A phenylalanine stood on a strand near the start of the target chain, flanked by residues whose backbone paired with the binder. The target was a bacterial RelE/ParE family toxin from a type II toxin-antitoxin system, and the binder was an 83-residue minibinder. All structures and outcomes here came from computational prediction, and none was measured at the bench.

Target sequence: MTLQVFQSPLFERQKKHLHPKEIGILDDVIRRLSDDPQIGQEKKGDLASVCVYKFKVKTRLLLLAYEFNESELLLISIESHQHFYRDLKRYIKA

Starting binder: QEEEEEEELDNADLRFFLARIIALLAELLEEEEEEGEDGDDRKIKVRRYTPSGNGDATVYYLSRRRLRRILRKLRNRYNKLSQ

Structure prediction before any mutation:
């Protein structure tokens, strides 16, 4: 079941500042969320809360904030943060 | 215990993102207040998103009450991480 996807003015503005590679991966994430929006929930089955989905593009960490119901997926915000390689640190320490 | 325990959002990372989103969304709500005072439930224009680039310009509106509810939920989540 695929939800209808809408974007807030904040998300729309933020998307304009993303690099093309980031936009491509973001589109893939949004497509996935339109089919399975529960993956960003804080608790399974908590439909009333704002959801977040974290993903990486190269060395940047992006977070998509969204909300959904049985028919709609609302994209609230897309933020980026320079993220040092936590995965690399963990890999080295192991 | 495997490497998967670091796949979840770090509380520090999540706190940073939530603070940024809260500030930006609050700013958006203030901008909508300045335009006019004719109606209490001013709506914010949103656009449909289609990754395939259909160019669908279907107009949808969010109420200010819905955006305030979203902002409140974000603040609550942020406060749980900070406290």
């Amino acid at each position: 079941m695929t939800l209808q996807v809408f974007q807030s003015p904040l998300f729309e503005r933020q998307k304009k500042h993303l690099h093309p590679k980031e936009i491509g991966i973001l589109d893939d994430v949004i497509r996935r969320l339109s089919d399975d929006p529960q993956i960003g929930q804080e608790k399974k089955g908590d439909l009333a809360s704002v959801c977040v989905y974290k993903f990486k593009v190269k060395t940047r960490l992006l977070l998509l904030a969204y909300e959904f119901n049985e028919s709609e997926l609302l994209l609230i915000s897309i933020e980026s943060h320079q993220h040092f390689y936590r995965d690399l640190k963990r890999y080295i320490k192991a | 215990q495997e490497e998967e325990e670091e796949e979840e959002l770090d509380n520090a990372d999540l706190r940073f993102f939530l603070a940024r989103i809260i500030a930006l969304l609050a700013e958006l709500l203030e901008e909508e207040e300045e335009e006019g005072e004719d109606g209490d439930d001013r709506k914010i224009k949103v656009r449909r998103y289609t990754p395939s680039g259909n160019g669908d310009a279907t107009v949808y509106y969010l109420s200010r009450r819905r955006l305030r509810r979203i902002l409140r939920k974000l603040r609550n989540r942020y406060n749980k991480l900070s406290q």

That phenylalanine was target F6, touched by binder R48 and Y60, while binder R47 and Y49 made backbone hydrogen bonds to target Q7 and V5. The binder's first helix lay along target L61, L63, E79 and H81, and its second covered target V50 and E67. The starting design served as the running best at the outset.

Trial 1, L9V, scored level with the running best and was not kept. In the binder's first helix, leucine had only grazed target K54. Valine rested against it, but binder F17 traded target S80 and H81 for A65, with no net benefit.

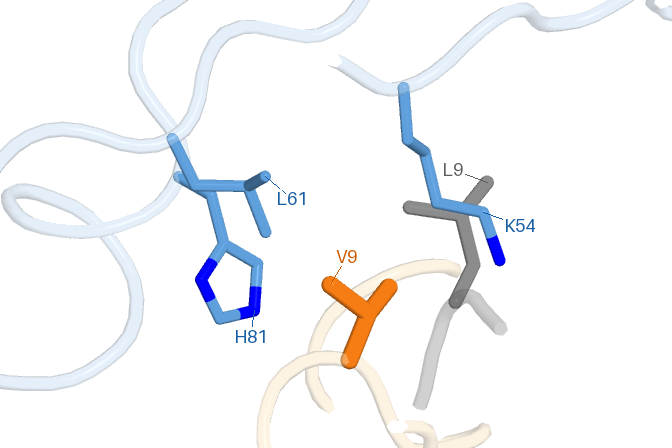
L9V near target K54, L61 and H81, with the old side chain gray, the new one orange and target residues blue. Throughout, dashed lines are the polar contacts of just the one model drawn; some don't hold up in repeat predictions, and the text doesn't count them.

Trial 2, E5L+L9M+R48K, left predicted binding about the same and was set aside. Binder M9 reached target K54 and L61, while position 5 stayed out of contact. On the binder's first strand, K48 preserved the charge and the contact with target F6, adding Q4.

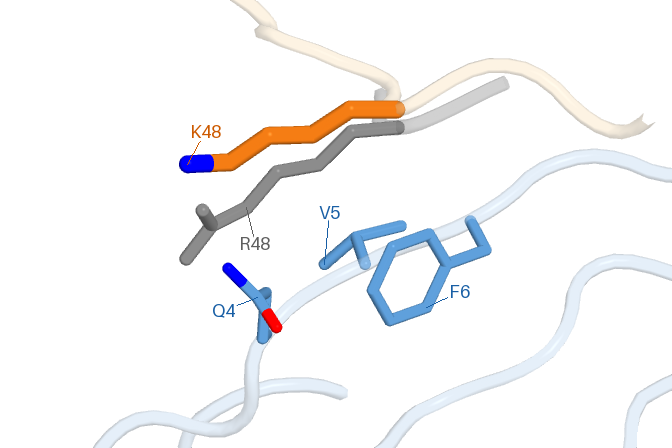
R48K beside target Q4, V5 and F6.

Trial 3, K45P, made no appreciable difference to the prediction and was not adopted. Proline lacks a backbone NH and often disrupts strands, but this strand position barely met target P9 with either side chain.

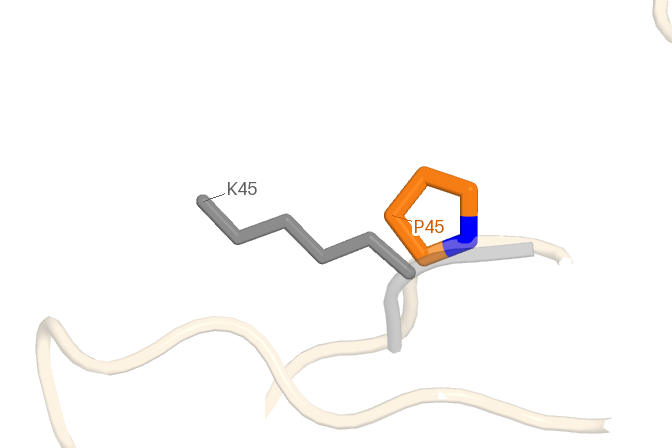
K45P, with no target residue close enough to be drawn.

Trial 4, E2D+E5R+F17T, scored on a par with the running best, which stayed. Binder positions 2 and 5 had no lasting contacts. In the first helix, the smaller T17 retained target L63 and E79 but lost L61, S80 and H81. Binder L14 picked up target L63, perhaps compensating.

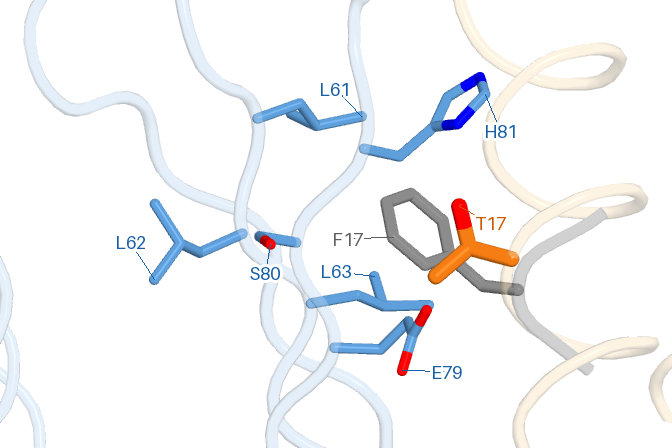
F17T among target L61, L63, E79 and H81.

Trial 5, L9E+F16M, was predicted to bind about as well as the running best and was dropped. Binder E9 only brushed target K89, and M16 lost the phenylalanine's contact with target H81. That aromatic contact seemed dispensable in this setting.

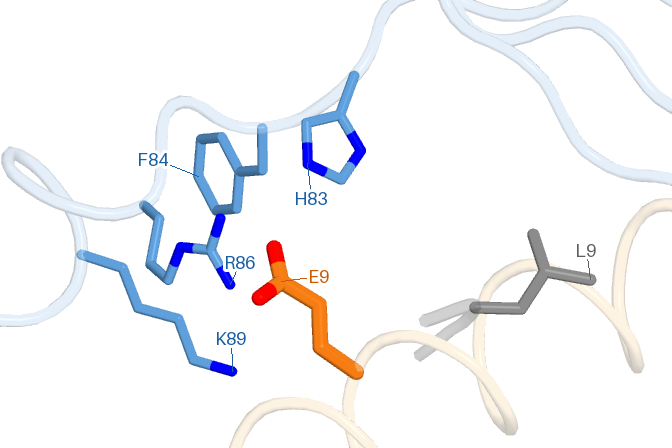
L9E near target H83, F84, R86 and K89.

Trial 6, E6Q+I21Y+L25A+K80E, scored far below the running best and was discarded. No reliable binding pose emerged. In the binder's first helix, I21 had rested on target S77 and L25 had grazed target L10. A bulky tyrosine beside a shortened side chain may have spoiled the fit, but no single replacement could be blamed.

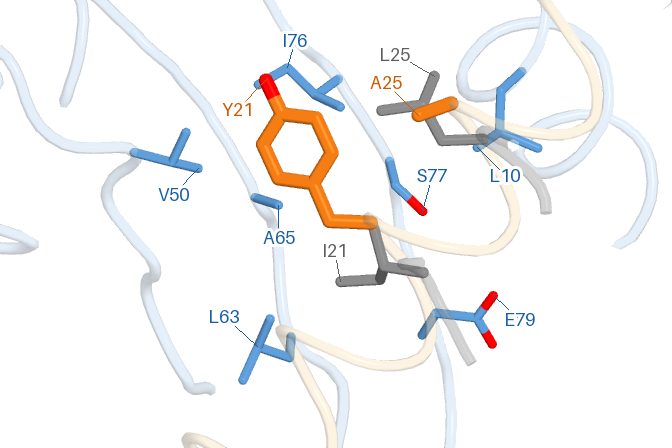
I21Y+L25A laid onto the earlier pose, near target L10, I76, S77 and E79.

Trial 7, L62I, was predicted to improve binding and became the running best. Both side chains touched target L74 from the binder's second strand, and binder V46 now also met target F6. Isoleucine's β-branching suits strands and may have steadied this region.

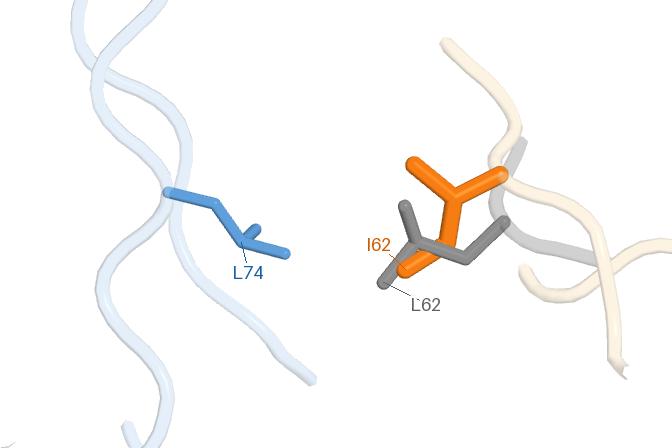
L62I beside target L74.

Trial 8, D13A+Y60R, scored above the running best, and both replacements were carried forward. In the first helix, aspartate had lain against the nonpolar target L61, whereas alanine met F84, plausibly a better match. On the second strand, binder R60 kept contact with target F6 and took over the salt bridge to target E72 from binder R66. Binder I62 lost target L74. Either replacement could have supplied the gain.

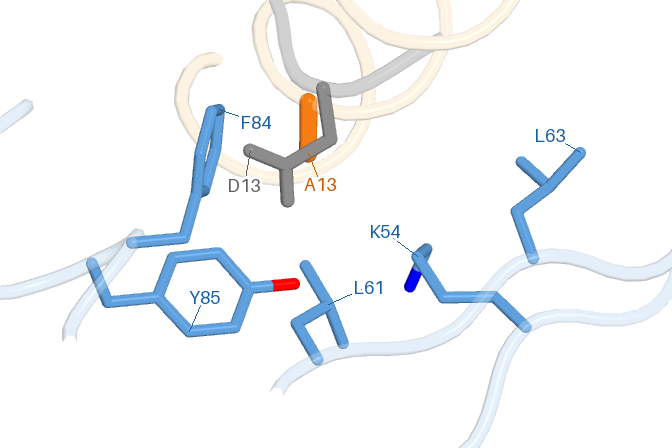
D13A near target K54, L61, L63 and F84.

Trial 9, F17L+L18H+E31Y+R60L, was predicted to bind far more weakly and was rejected. The pose shifted, with binder L17 leaving target L61, L63, S80 and H81 for L47, V52 and F84, and binder H18 also meeting target L47. Binder L60 still touched target F6 but could not pair with E72, and the salt bridge from binder D10 to target K54 disappeared.

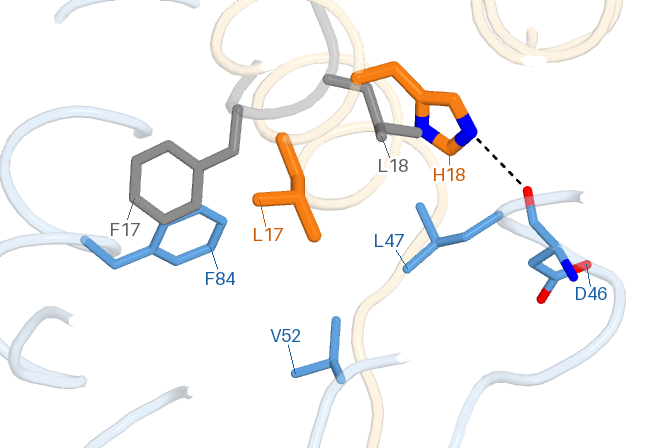
F17L+L18H near target D46, L47, V52 and F84.

Trial 10, E5F+L24N+S52G, was predicted to bind more tightly and became the running best. In the first helix, N24 maintained contact with target L10 and added a hydrogen bond to E79, which leucine's side chain could not offer. Binder F5 only grazed target I92. In the binder's loop, G52 made a backbone hydrogen bond to target D27 and P51 settled on target I30, perhaps helped by glycine's flexibility. The three contributions were not separated.

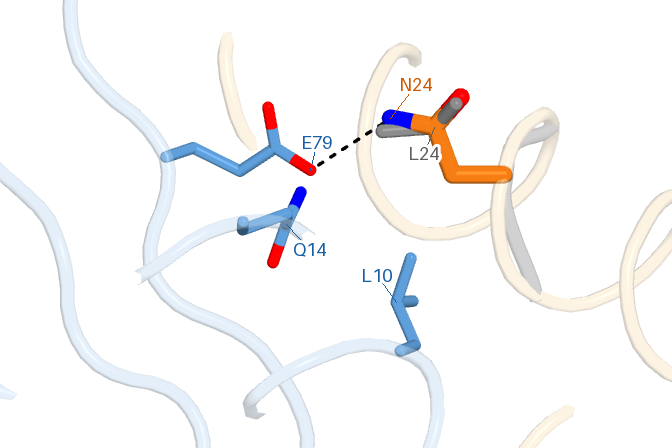
L24N with target L10, Q14 and E79.

Trial 11, I21L+E31Q+V46P+R48L, was predicted to impair binding and was not kept. On the binder's first strand, P46 and L48 both lost target F6, along with Q7 and Q4 respectively. In the first helix, L21 loosened from target S77 and E79, and neutral Q31 gave up a salt bridge to target R13. The pose moved, and new contacts from binder F16 to target D87, L88 and Y91 apparently did not compensate.

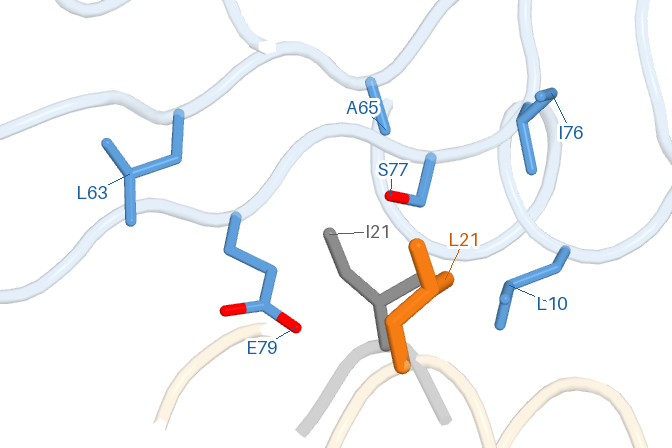
I21L among target L10, A65, I76, S77 and E79.

Trial 12, L9E+E32A+K73L+R77I, scored above the running best and replaced it. Binder L9 had lain on target L88 and K89. E9 instead hydrogen-bonded to target H83 and the backbone of F84 and Y85, a natural role for a carboxylate facing backbone NH groups. In the second helix, L73 kept a nonpolar contact with target V50 and I77 barely reached it, at the cost of salt bridges to target E67 and E42. Binder position 32 made no contact.

L9E had brought no gain alongside F16M in trial 5, so its new hydrogen bonds probably depended on the surrounding sequence.

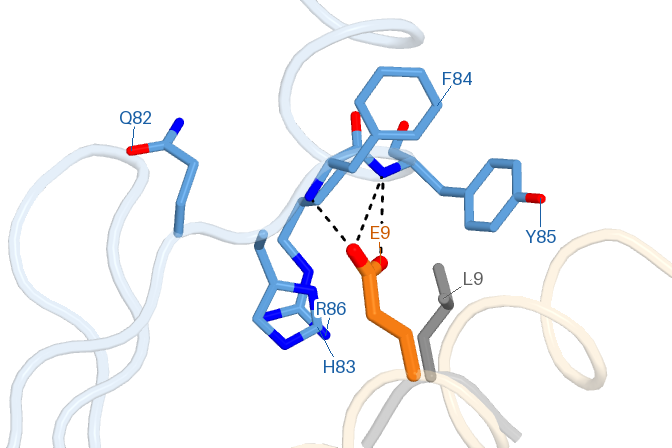
L9E beside target H83, F84, Y85 and R86.

Trial 13, E6A+K45R+R47F+K80E, was predicted to bind more weakly and was set aside. Binder A6 lost a salt bridge to target K89. On the strand, binder F47 preserved the backbone bond to target Q7 but not the salt bridge to E12. Binder E9 also lost its hydrogen bonds to target H83 and F84. Positions 45 and 80 hardly engaged the target, making the lost charge pairs likelier causes.

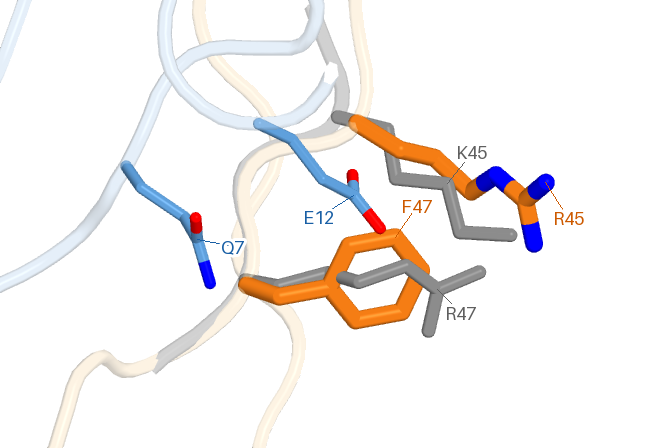
R47F+K45R near target Q7 and E12.

Trial 14, L14V+F17M+L18E+L25H, scored far below the running best and was discarded. Binder F17 had by then nestled among target V52, L63, L64, A65 and S77 to E79. In a shifted pose, M17 lay toward target L61 and H81, while binder V14 left target V52 for K54. Binder E18 put a charge near nonpolar target V52 and L63, and binder H25 exchanged target I76 for L10 and a hydrogen bond to S77. Together, these changes probably unseated the helix.

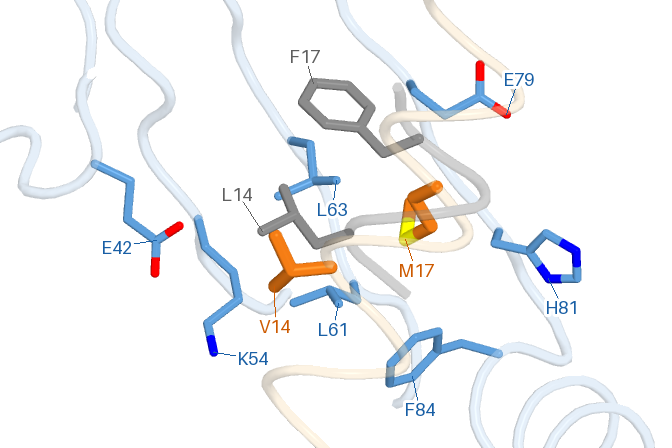
F17M+L14V near target K54, L61, L63, E79 and H81.

Trial 15, L14A+L73K, was predicted to impair binding, so the running best stood. The short binder A14 lost target V52, and binder E9 again let go of target H83 and F84. The restored binder K73 still touched target V50 and hydrogen-bonded to S49, leaving lost packing at position 14 a plausible but unproven cause.

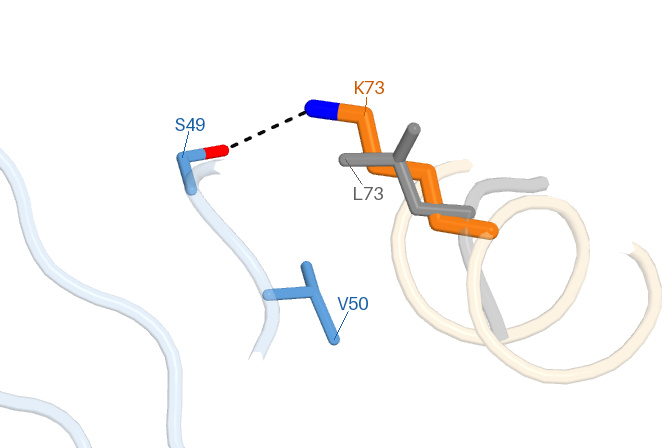
L73K beside target S49 and V50.

Trial 16, F17Y+Y49F+R66E+R69K, was predicted to bind far more weakly and was rejected. In the binder's loop, F49 retained the ring contacts but, lacking a hydroxyl, lost hydrogen bonds to target K15 and D27. In the second helix, E66 replaced salt bridges to target E67 and E72 with a like charge near E67, which binder K69 scarcely reached. Binder Y17 moved to hydrogen-bond with the backbone of target L61 and H81. Any of these could have contributed.

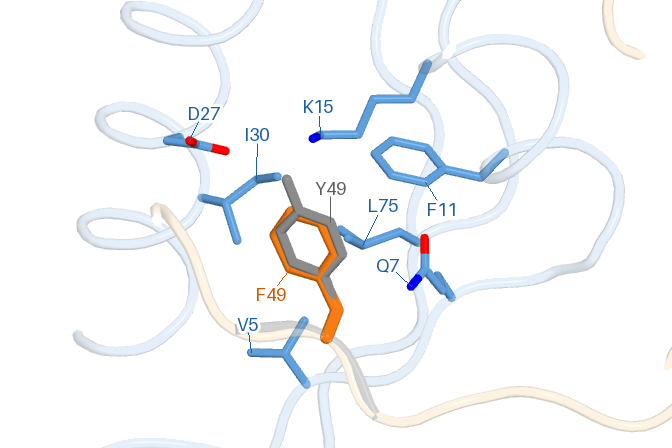
Y49F among target V5, F11, K15, D27 and I30.

Trial 17, F5V+V46A+R69A, scored below the running best and was dropped. Each replacement shortened a binder side chain and gave up contact. V5 lost target Y85, A46 only skimmed target F6, Q7 and L74, and A69 lost the salt bridge to target E67. Binder E9's bonds to target H83 and F84 vanished too.

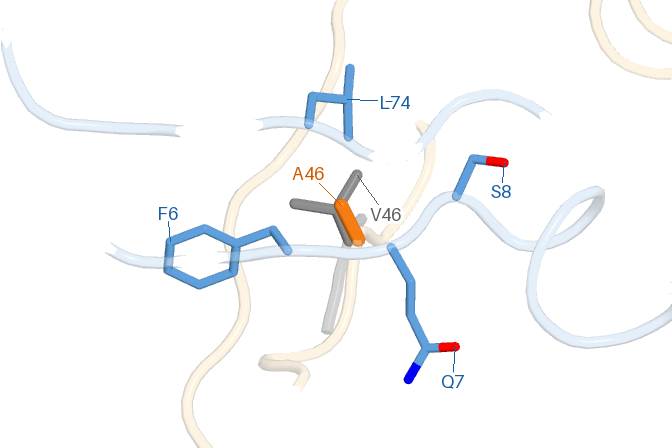
V46A near target F6, Q7 and L74.

Trial 18, E2G, left predicted binding essentially unchanged and was not adopted. At the tip of the binder's first helix, both residues barely met target K89, so there was little to lose.

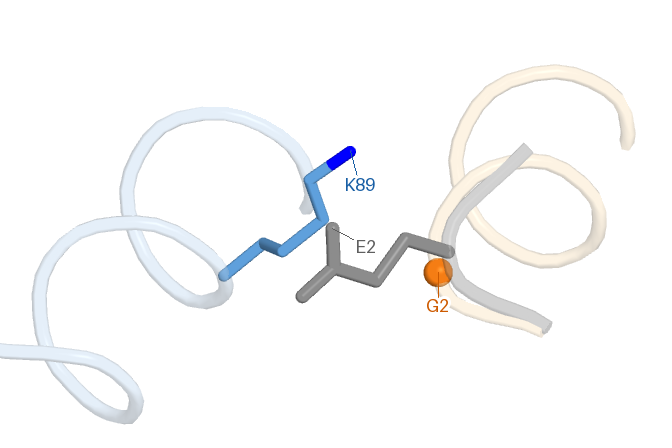
E2G near target K89.

Trial 19, L14F, was predicted to bind more weakly and was not kept. The binder's new ring retained target V52 and added L63, but binder F17 reached toward target H81 and F84, and binder E9 lost its bonds to target H83 and F84. The extra bulk probably displaced the helix, so added local contact came at a cost elsewhere.

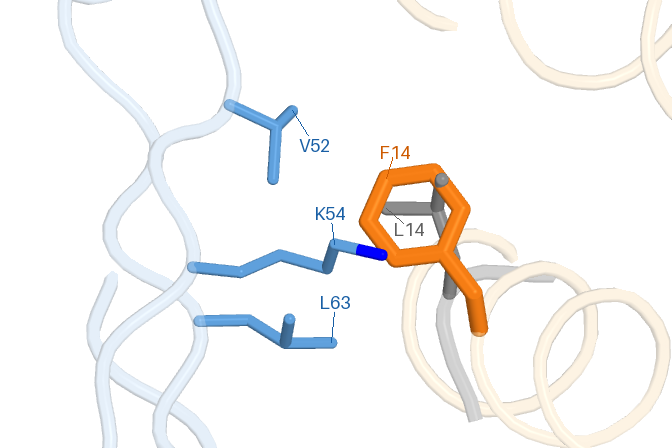
L14F with target V52, K54 and L63.

The overall best was the design from trial 12, carrying E5F+L9E+D13A+L24N+E32A+S52G+Y60R+L62I+K73L+R77I. It had a confidently modelled interface and was predicted to bind far more tightly than the start.

Final binder: QEEEFEEEEDNAALRFFLARIIANLAELLEEAEEEGEDGDDRKIKVRRYTPGGNGDATVRYISRRRLRRILRLLRNIYNKLSQ

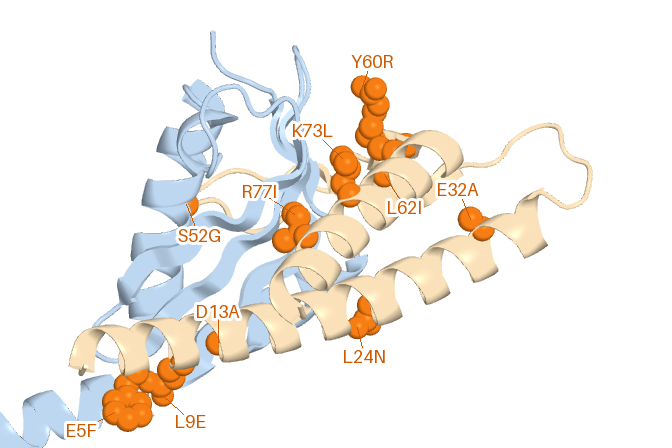
The final complex, with the target pale blue, the binder pale orange and side chains that differ from the start as orange spheres.

The predictions favored a binder strand paired with target V5 and Q7, with valine at binder 46 and long, basic side chains at 47, 48 and 60, facing target E12, F6 and E72. They favored isoleucine at binder 62, and a loop with tyrosine at 49 bonding to target K15 and D27, followed by glycine at 52. In the second helix, the preferred designs set binder R66 and R69 against target E67 and E72, and nonpolar I70, L73 and L74 over target V50.

Along the first helix, the predictions favored phenylalanine at binder 5 against target Y85, and acids at 6, 9 and 10 for target K89, the H83 to Y85 stretch and K54. They also favored a small residue at binder 13, leucine at 14 against target V52, phenylalanine at 17 near target L63 and A65, and isoleucine at 21 on target S77. Threonine at 17 had been tolerated early, and most of these preferences came from grouped replacements.

The clearest thing to avoid was extra bulk at binder 14. Poorer predictions also accompanied an acid facing target E67, loss of the binder Y49 hydroxyl, weakened packing on target F6, and changes that pulled binder E9 away from target H83 and F84.